Reading a nanobody interface on a HypC family chaperone

The most distinctive residue at this site is a phenylalanine on a target strand, just past a short histidine-alanine-glycine stretch, with several binder side chains gathered around its ring. The target is a HypC/HybG/HupF family hydrogenase formation chaperone from the Terrabacteria group, and the binder is a nanobody. All structures and binding outcomes here are computed, not measured.

Target sequence: MCLGIPAMVIEKGDNNSAIVSVQDIKQKISIALVDVNIGDWVLVHAGFAINKLEEADAQETLQILKELEIL

Starting nanobody: QVQLVESGGGLVQAGGSLRLSCAASGRTEGILNIGWFRQAPGKEREFVAAIASIDGIKYYADSVKGRFTISRDNAKNTVYLQMNSLKPEDTAVYYCAALKSLGGYGYYYDNEMYWGQGTQVTVSS

Folding the sequences together gives this model.
Amino acid sequence: MCLGIPAMVIEKGDNNSAIVSVQDIKQKISIALVDVNIGDWVLVHAGFAINKLEEADAQETLQILKELEIL
Amino acid sequence: QVQLVESGGGLVQAGGSLRLSCAASGRTEGILNIGWFRQAPGKEREFVAAIASIDGIKYYADSVKGRFTISRDNAKNTVYLQMNSLKPEDTAVYYCAALKSLGGYGYYYDNEMYWGQGTQVTVSS
């Protein structure tokens, strides 16, 4: 079961924040739960990065979400 | 737009308990999560716990798991942090924080973090 939406970290900020991108849509989230670098893929739930993902897994998950018309 | 007011801080002996409250008011629609950070003197502010607004899933820093419990009273727009088995290392100013979606168009969603003014917790040995 997919708890969140995959996104790529494109910028890190202060107070454990980061900017992530999915399909060119950017948003600020919290990275307080996971240790991430720019270019990493993460699952995002409720404004938190909750897991790191390999890129292949992120792309597979995004494709599934698109097929389910969630994205 | 969102005001967060903490209460319940104080001085307590190691092994004791405190309960913090955070009352949220103002334009609270769109809050993604609400919870707690803390800052000890000379250290960076660190995450403690949060609760997701949409499904109530709770997140904790490893250092507090099993000792702290976050909870929510939706009728009062209030989030609580029950702190048990307190240690001197828990001494800090505790801040309520909320991440709110401000919405967005096209290629950017505006999310904004709102902070309370903090409440001091001091745990004596």
């Amino acid at each position: 079961m997919c708890l969140g939406i995959p996104a790529m970290v494109i910028e890190k900020g202060d107070n454990n924040s980061a900017i992530v991108s999915v399909q060119d849509i950017k948003q600020k989230i919290s990275i307080a739960l996971v240790d991430v670098n720019i270019g990493d893929w993460v699952l995002v739930h409720a404004g938190f990065a909750i897991n790191k993902l390999e890129e292949a897994d992120a792309q597979e998950t995004l494709q599934i979400l698109k097929e389910l018309e969630i994205l | 737009q969102v005001q967060l007011v903490e209460s319940g801080g104080g001085l307590v002996q190691a092994g004791g308990s405190l309960r913090l409250s955070c009352a949220a008011s103002g334009r609270t629609e769109g809050i993604l999560n609400i919870g707690w950070f803390r800052q000890a003197p000379g250290k960076e502010r660190e995450f403690v716990a949060a609760i997701a607004s949409i499904d109530g899933i709770k997140y904790y820093a490893d250092s507090v798991k099993g000792r702290f419990t976050i909870s929510r009273d939706n009728a009062k727009n209030t989030v609580y942090l029950q702190m048990n088995s307190l240690k001197p290392e828990d001494t800090a100013v505790y801040y309520c924080a909320a991440l709110k979606s401000l919405g967005g168009y096209g290629y950017y969603y505006d999310n904004e973090m709102y902070w309370g003014q903090g409440t001091q917790v001091t745990v004596s040995s």

Numbering runs sequentially along each chain, without an antibody scheme. At the start, binder N33, F47, A50 and Y59 surround that phenylalanine, target F48. Binder D55, I57 and Y59 meet target H45, while CDR3 runs along the target strand from I25 to K28. Each round is compared with the reference, the best design so far, which is initially the starting nanobody.

Round 1 is A52->G, and its predicted affinity is far lower than the reference's. This CDR2 alanine only grazes target H45 and A46, yet without its methyl group the binder cannot be placed reliably. So little contact does not explain the drop, though glycine may loosen the loop.

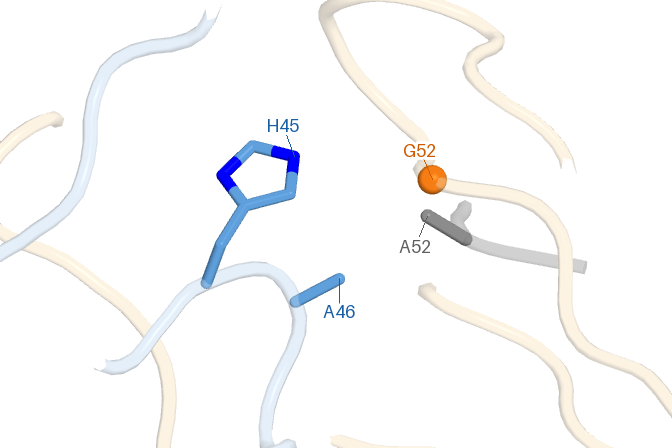
A52->G beside target H45 and A46, with the old side chain gray, the new one orange and target residues blue. The close-ups each come from a single predicted structure, whose polar contacts are dashed; the discussion ignores those that don't recur across predictions.

For round 2, consider Y107->G. Predicted affinity is neither raised nor lowered to any clear degree, so the reference stays. This CDR3 position hydrogen bonds to target K26 backbone to backbone, which glycine does too. The ring seems dispensable.

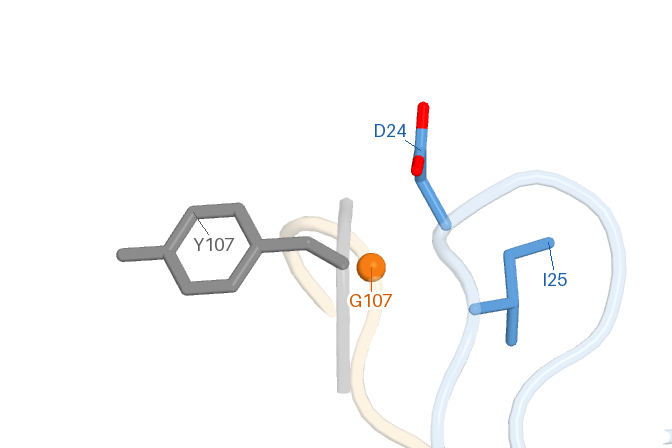
Y107->G with target D24 and I25.

In round 3, Y109->W is neither a gain nor a loss in predicted binding, and is not kept. Tryptophan preserves the backbone bond from CDR3 to target K26 but gives up the tyrosine's packing against target I25. The larger ring is tolerated without any evident benefit.

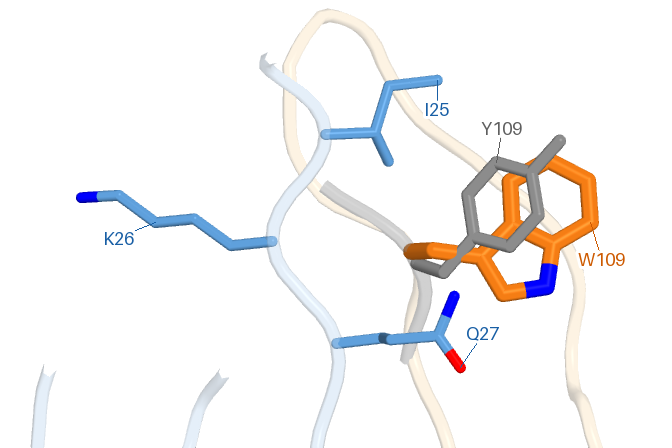
Y109->W with target I25, K26 and Q27.

Round 4, I57->L, appears to impair predicted binding. The CDR2 isoleucine rests against target H45, whereas the leucine variant has no dependable binding geometry. The two are equally large and similarly greasy, so the position of the branch probably matters.

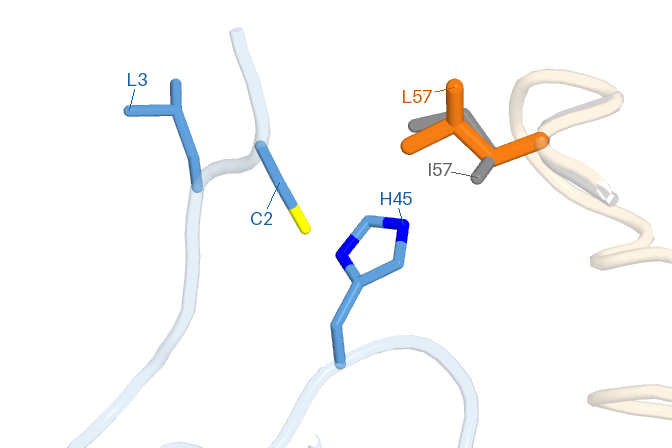
I57->L with target C2, L3 and H45.

In round 5, modelling suggests that N111->Q greatly hinders recognition of the target. The CDR3 asparagine lies against target K28 and hydrogen bonds to its backbone. With glutamine, the complex becomes uncertain. The same amide on a longer arm may not fit this close to the strand.

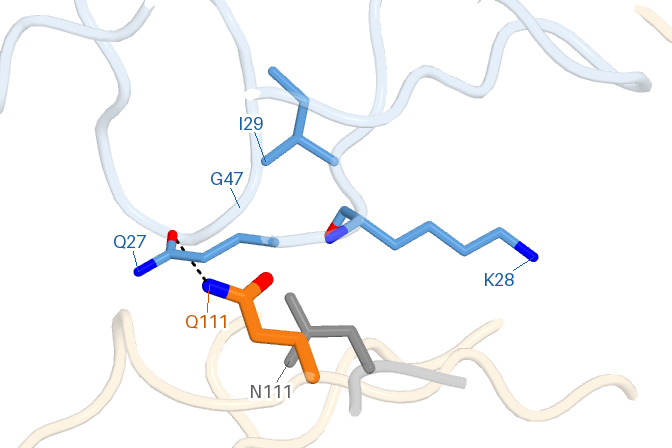
N111->Q with target Q27, K28, I29 and G47.

Here's what A52->L does in round 6: it lowers predicted affinity. Leucine makes real contact with target H45, A46 and F48, where alanine hardly reached. However, binder I57 loses its packing on H45, and binder Y59 loses its hydrogen bond to that histidine. The added bulk seems to displace useful neighbors. Taken with the glycine result, this suggests a position sized for alanine.

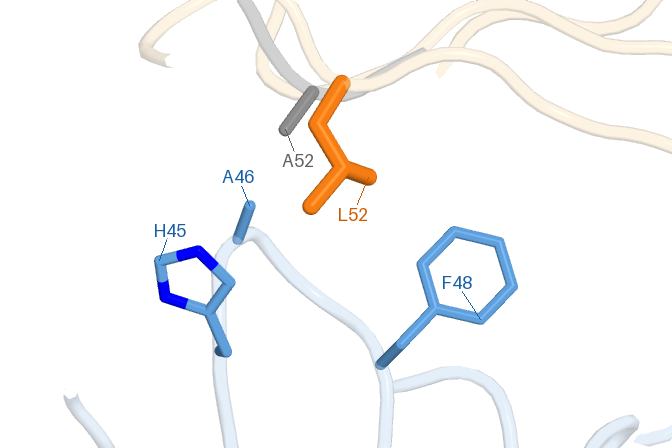
A52->L with target H45, A46 and F48.

Round 7, N33->V, has a far lower predicted affinity than the reference. This CDR1 asparagine hydrogen bonds to the backbone of target A46 and leans on target F48. Valine's side chain cannot make that bond, which may be why no convincing complex emerges.

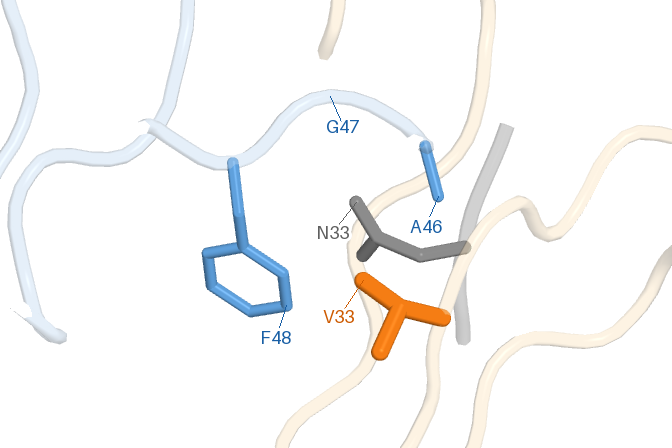
N33->V with target A46, G47 and F48.

For round 8, consider Y107->D/N111->A. Predicted affinity is raised, and the pair becomes the reference. Binder D107 keeps the backbone bond to target K26. Binder A111 gives up the asparagine's hydrogen bond and only brushes target K28, but binder Y109 gains a backbone-to-backbone bond with K28, extending the pairing along the strand.

A smaller residue at 111 might let CDR3 settle closer, consistent with glutamine faring badly there. Aspartate might also suit a strand bearing lysines, although no salt bridge is seen. Neither swap is tested alone, so the credit belongs to the pair.

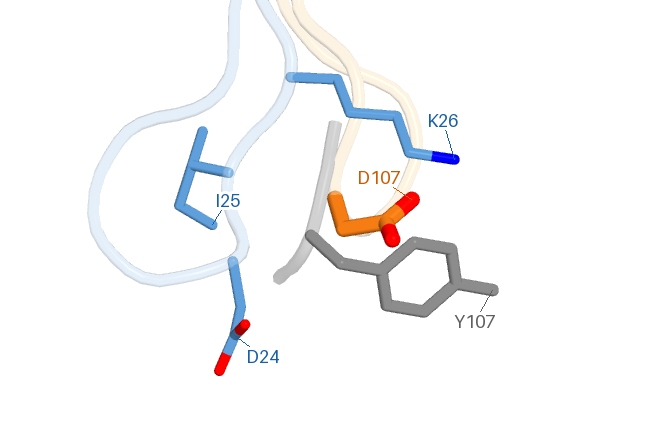
Y107->D, one of the paired swaps, with target D24, I25 and K26.

In round 9, Y108->F is an improvement in predicted binding and is carried forward. In the reference, this CDR3 tyrosine sits against target I19 and K26. Phenylalanine holds on to both and also reaches target K28. Lysines have long hydrocarbon stems, so together with the isoleucine they plausibly form a patch that suits a ring without a hydroxyl.

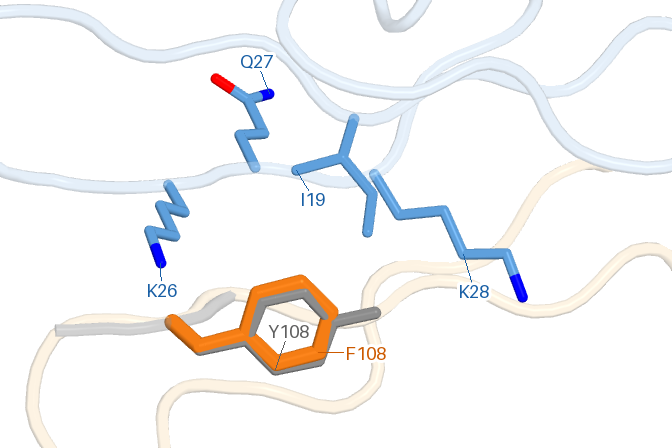
Y108->F with target I19, K26, Q27 and K28.

Round 10, L99->Q, appears to impair predicted binding severely. Glutamine still covers target G47 from CDR3, as leucine did, but the damage shows elsewhere. Binder L32 comes off target G47, framework F37 comes off target A32, and binder F108 comes off target K28. A polar group in this spot may unsettle how the whole nanobody sits.

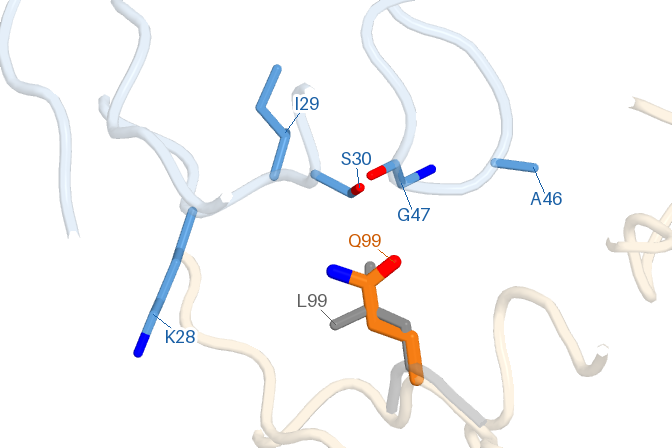
L99->Q with target K28, I29, S30, A46 and G47.

In round 11, modelling suggests that L99->N strongly hinders recognition. Leucine's contact with target G47 gives way to a complex with no trustworthy arrangement. Asparagine is close to leucine in shape, so both amides together point to a need for a nonpolar side chain over this glycine.

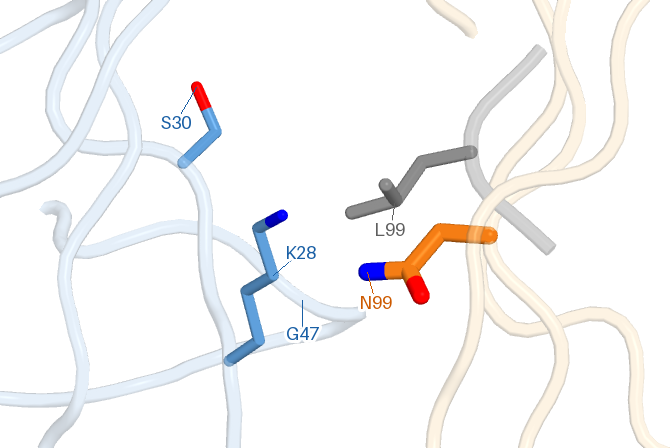
L99->N with target K28, S30 and G47.

Here's what L32->W does in round 12: it sharply lowers predicted affinity. The CDR1 leucine nestles against target A46 and G47, and the tryptophan variant finds no clear way to dock. Those small residues let the binder come close, probably leaving too little room for an indole.

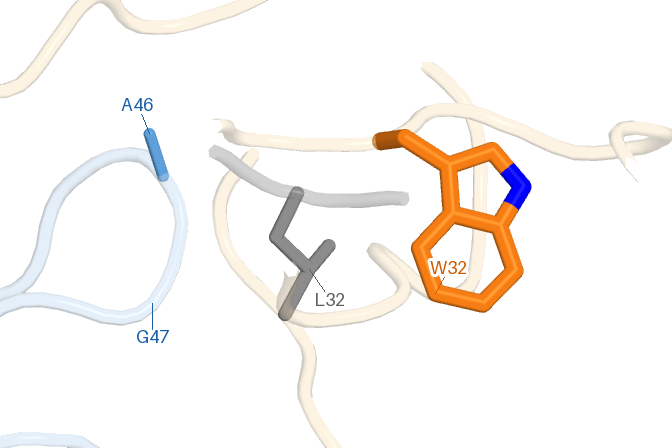
L32->W laid onto the earlier design's pose, with target A46 and G47.

Round 13, N33->Y/M113->E, has a far lower predicted affinity than the reference, and its placement on the target is unresolved. The swaps remove the asparagine that engages target A46 and F48, along with a CDR3 methionine that has no consistent target contact. Tyrosine may be too long for that space, but the new charge could also disturb CDR3, and the effects cannot be separated.

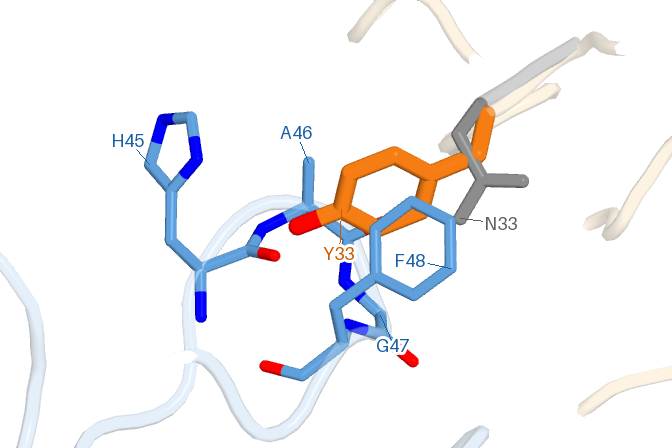
N33->Y, one of the paired swaps, laid onto the earlier design's pose with target H45, A46, G47 and F48.

For round 14, consider Y109->H. Predicted affinity is lowered a great deal. By now the tyrosine lies against target I25 and Q27, with its backbone bonded to target K26 and K28. Histidine leaves the binding mode in doubt. Since tryptophan was tolerated in the starting design, a smaller, more polar ring may be inadequate to support this stretch of CDR3.

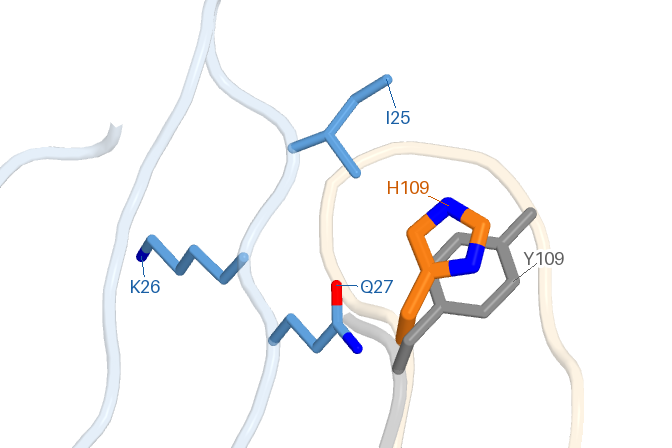
Y109->H with target I25, K26 and Q27.

In round 15, N33->H is a step forward in predicted binding and becomes the reference. Histidine preserves the hydrogen bond to the backbone of target A46 and the contact with F48, and adds packing against target G47. It seems to combine a well-placed donor with a compact, flat face. Valine lacks the donor, and tyrosine carries its own much farther out.

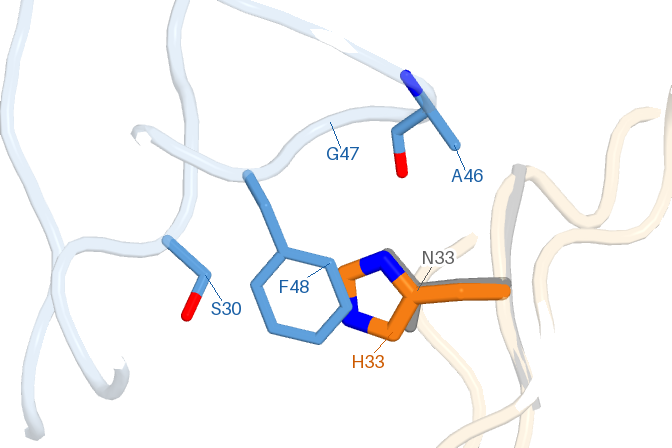
N33->H with target S30, A46, G47 and F48.

Round 16 applies A52->G to the updated reference, and it appears to impair predicted binding heavily. As before, a faint contact with target H45 and A46 is replaced by an ill-defined complex. The swaps accepted since round 1 have not made this methyl group expendable.

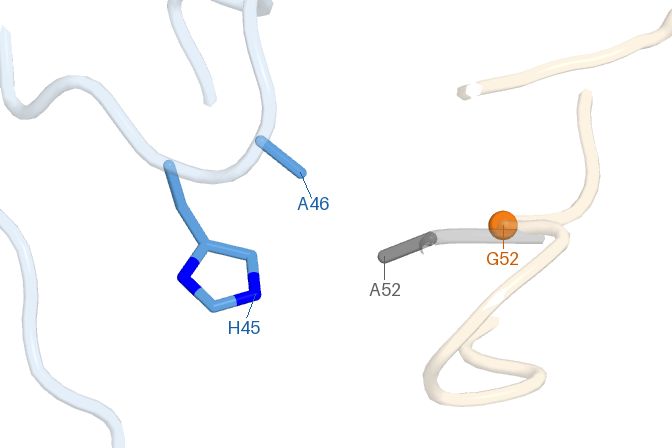
A52->G on the updated reference, with target H45 and A46.

In round 17, modelling suggests that D110->F greatly hinders recognition. This CDR3 aspartate only skims target K28, and phenylalanine makes no lasting target contact. Binder Y59 gains packing on target H45, but binder F37 leaves target A32, binder F108 leaves target K28, and binder Y109 loses its backbone bond to K28. The aspartate may help shape CDR3, or offer a favorable charge near the lysine.

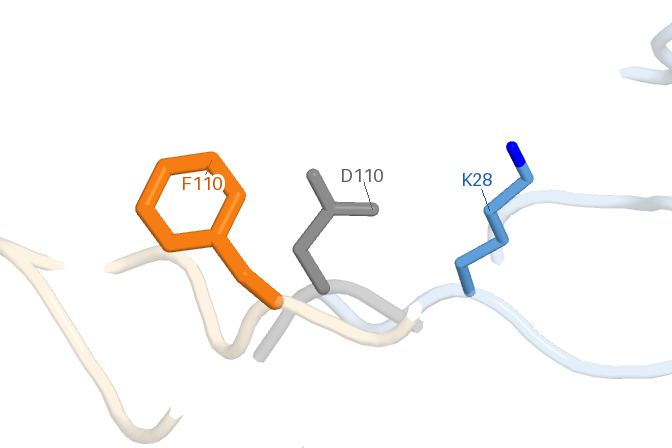
D110->F with target K28.

Here's what A50->L does in round 18: it lowers predicted affinity by a wide margin. The CDR2 alanine sits directly against target F48, and with leucine no credible fit is found. The larger side chain probably takes up the space that the target's ring needs.

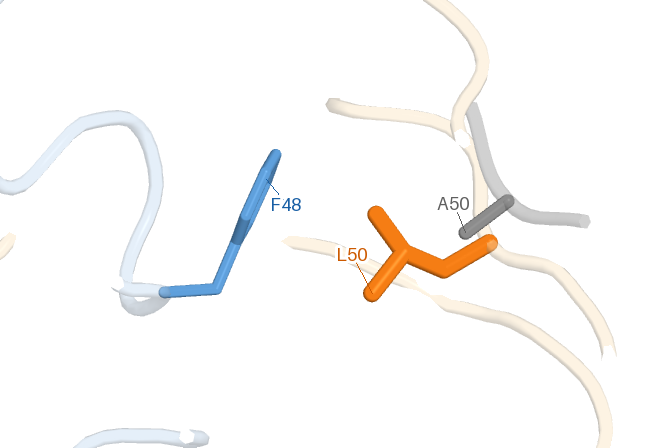
A50->L with target F48.

The best design overall is the one from round 15, carrying N33->H/Y107->D/Y108->F/N111->A. Its predicted binding is far better than the start's, and its interface is modelled with confidence.

Final nanobody: QVQLVESGGGLVQAGGSLRLSCAASGRTEGILHIGWFRQAPGKEREFVAAIASIDGIKYYADSVKGRFTISRDNAKNTVYLQMNSLKPEDTAVYYCAALKSLGGYGDFYDAEMYWGQGTQVTVSS

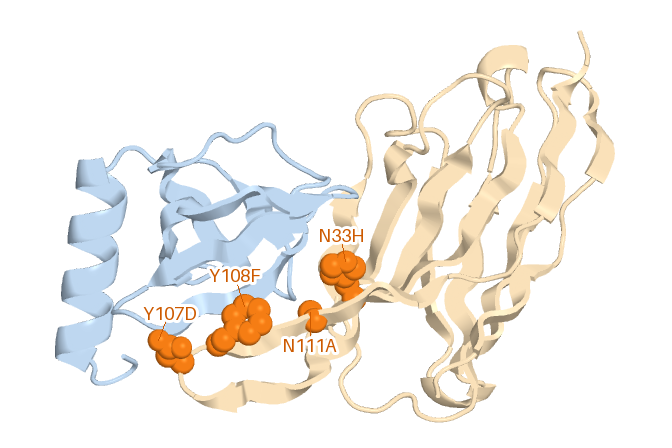
The whole final complex, with the target pale blue, the binder pale orange and the side chains that differ from the start as orange spheres.

Around target H45 to F48, the predictions favor a close fit with carefully sized side chains. They prefer histidine at binder 33, bonding to the target A46 backbone, leucines at binder 32 and 99 over target G47, and alanines at binder 50 and 52. At target H45, isoleucine does better than leucine at binder 57, alongside hydrogen bonds from binder D55 and Y59. Framework F37 and F47 add aromatic packing around target A32, although these two, like D55 and Y59, are never varied.

Along target I25 to K28, the predictions favor backbone pairing with CDR3, supported by phenylalanine at binder 108, a large aromatic at 109 and aspartate at 110. Binder 107 accepts quite different side chains, and aspartate there is favored together with alanine at 111. They argue against extra bulk at binder 32, 50, 52, 110 or 111, glycine at 52, valine at 33, polar amides at 99 and histidine at 109.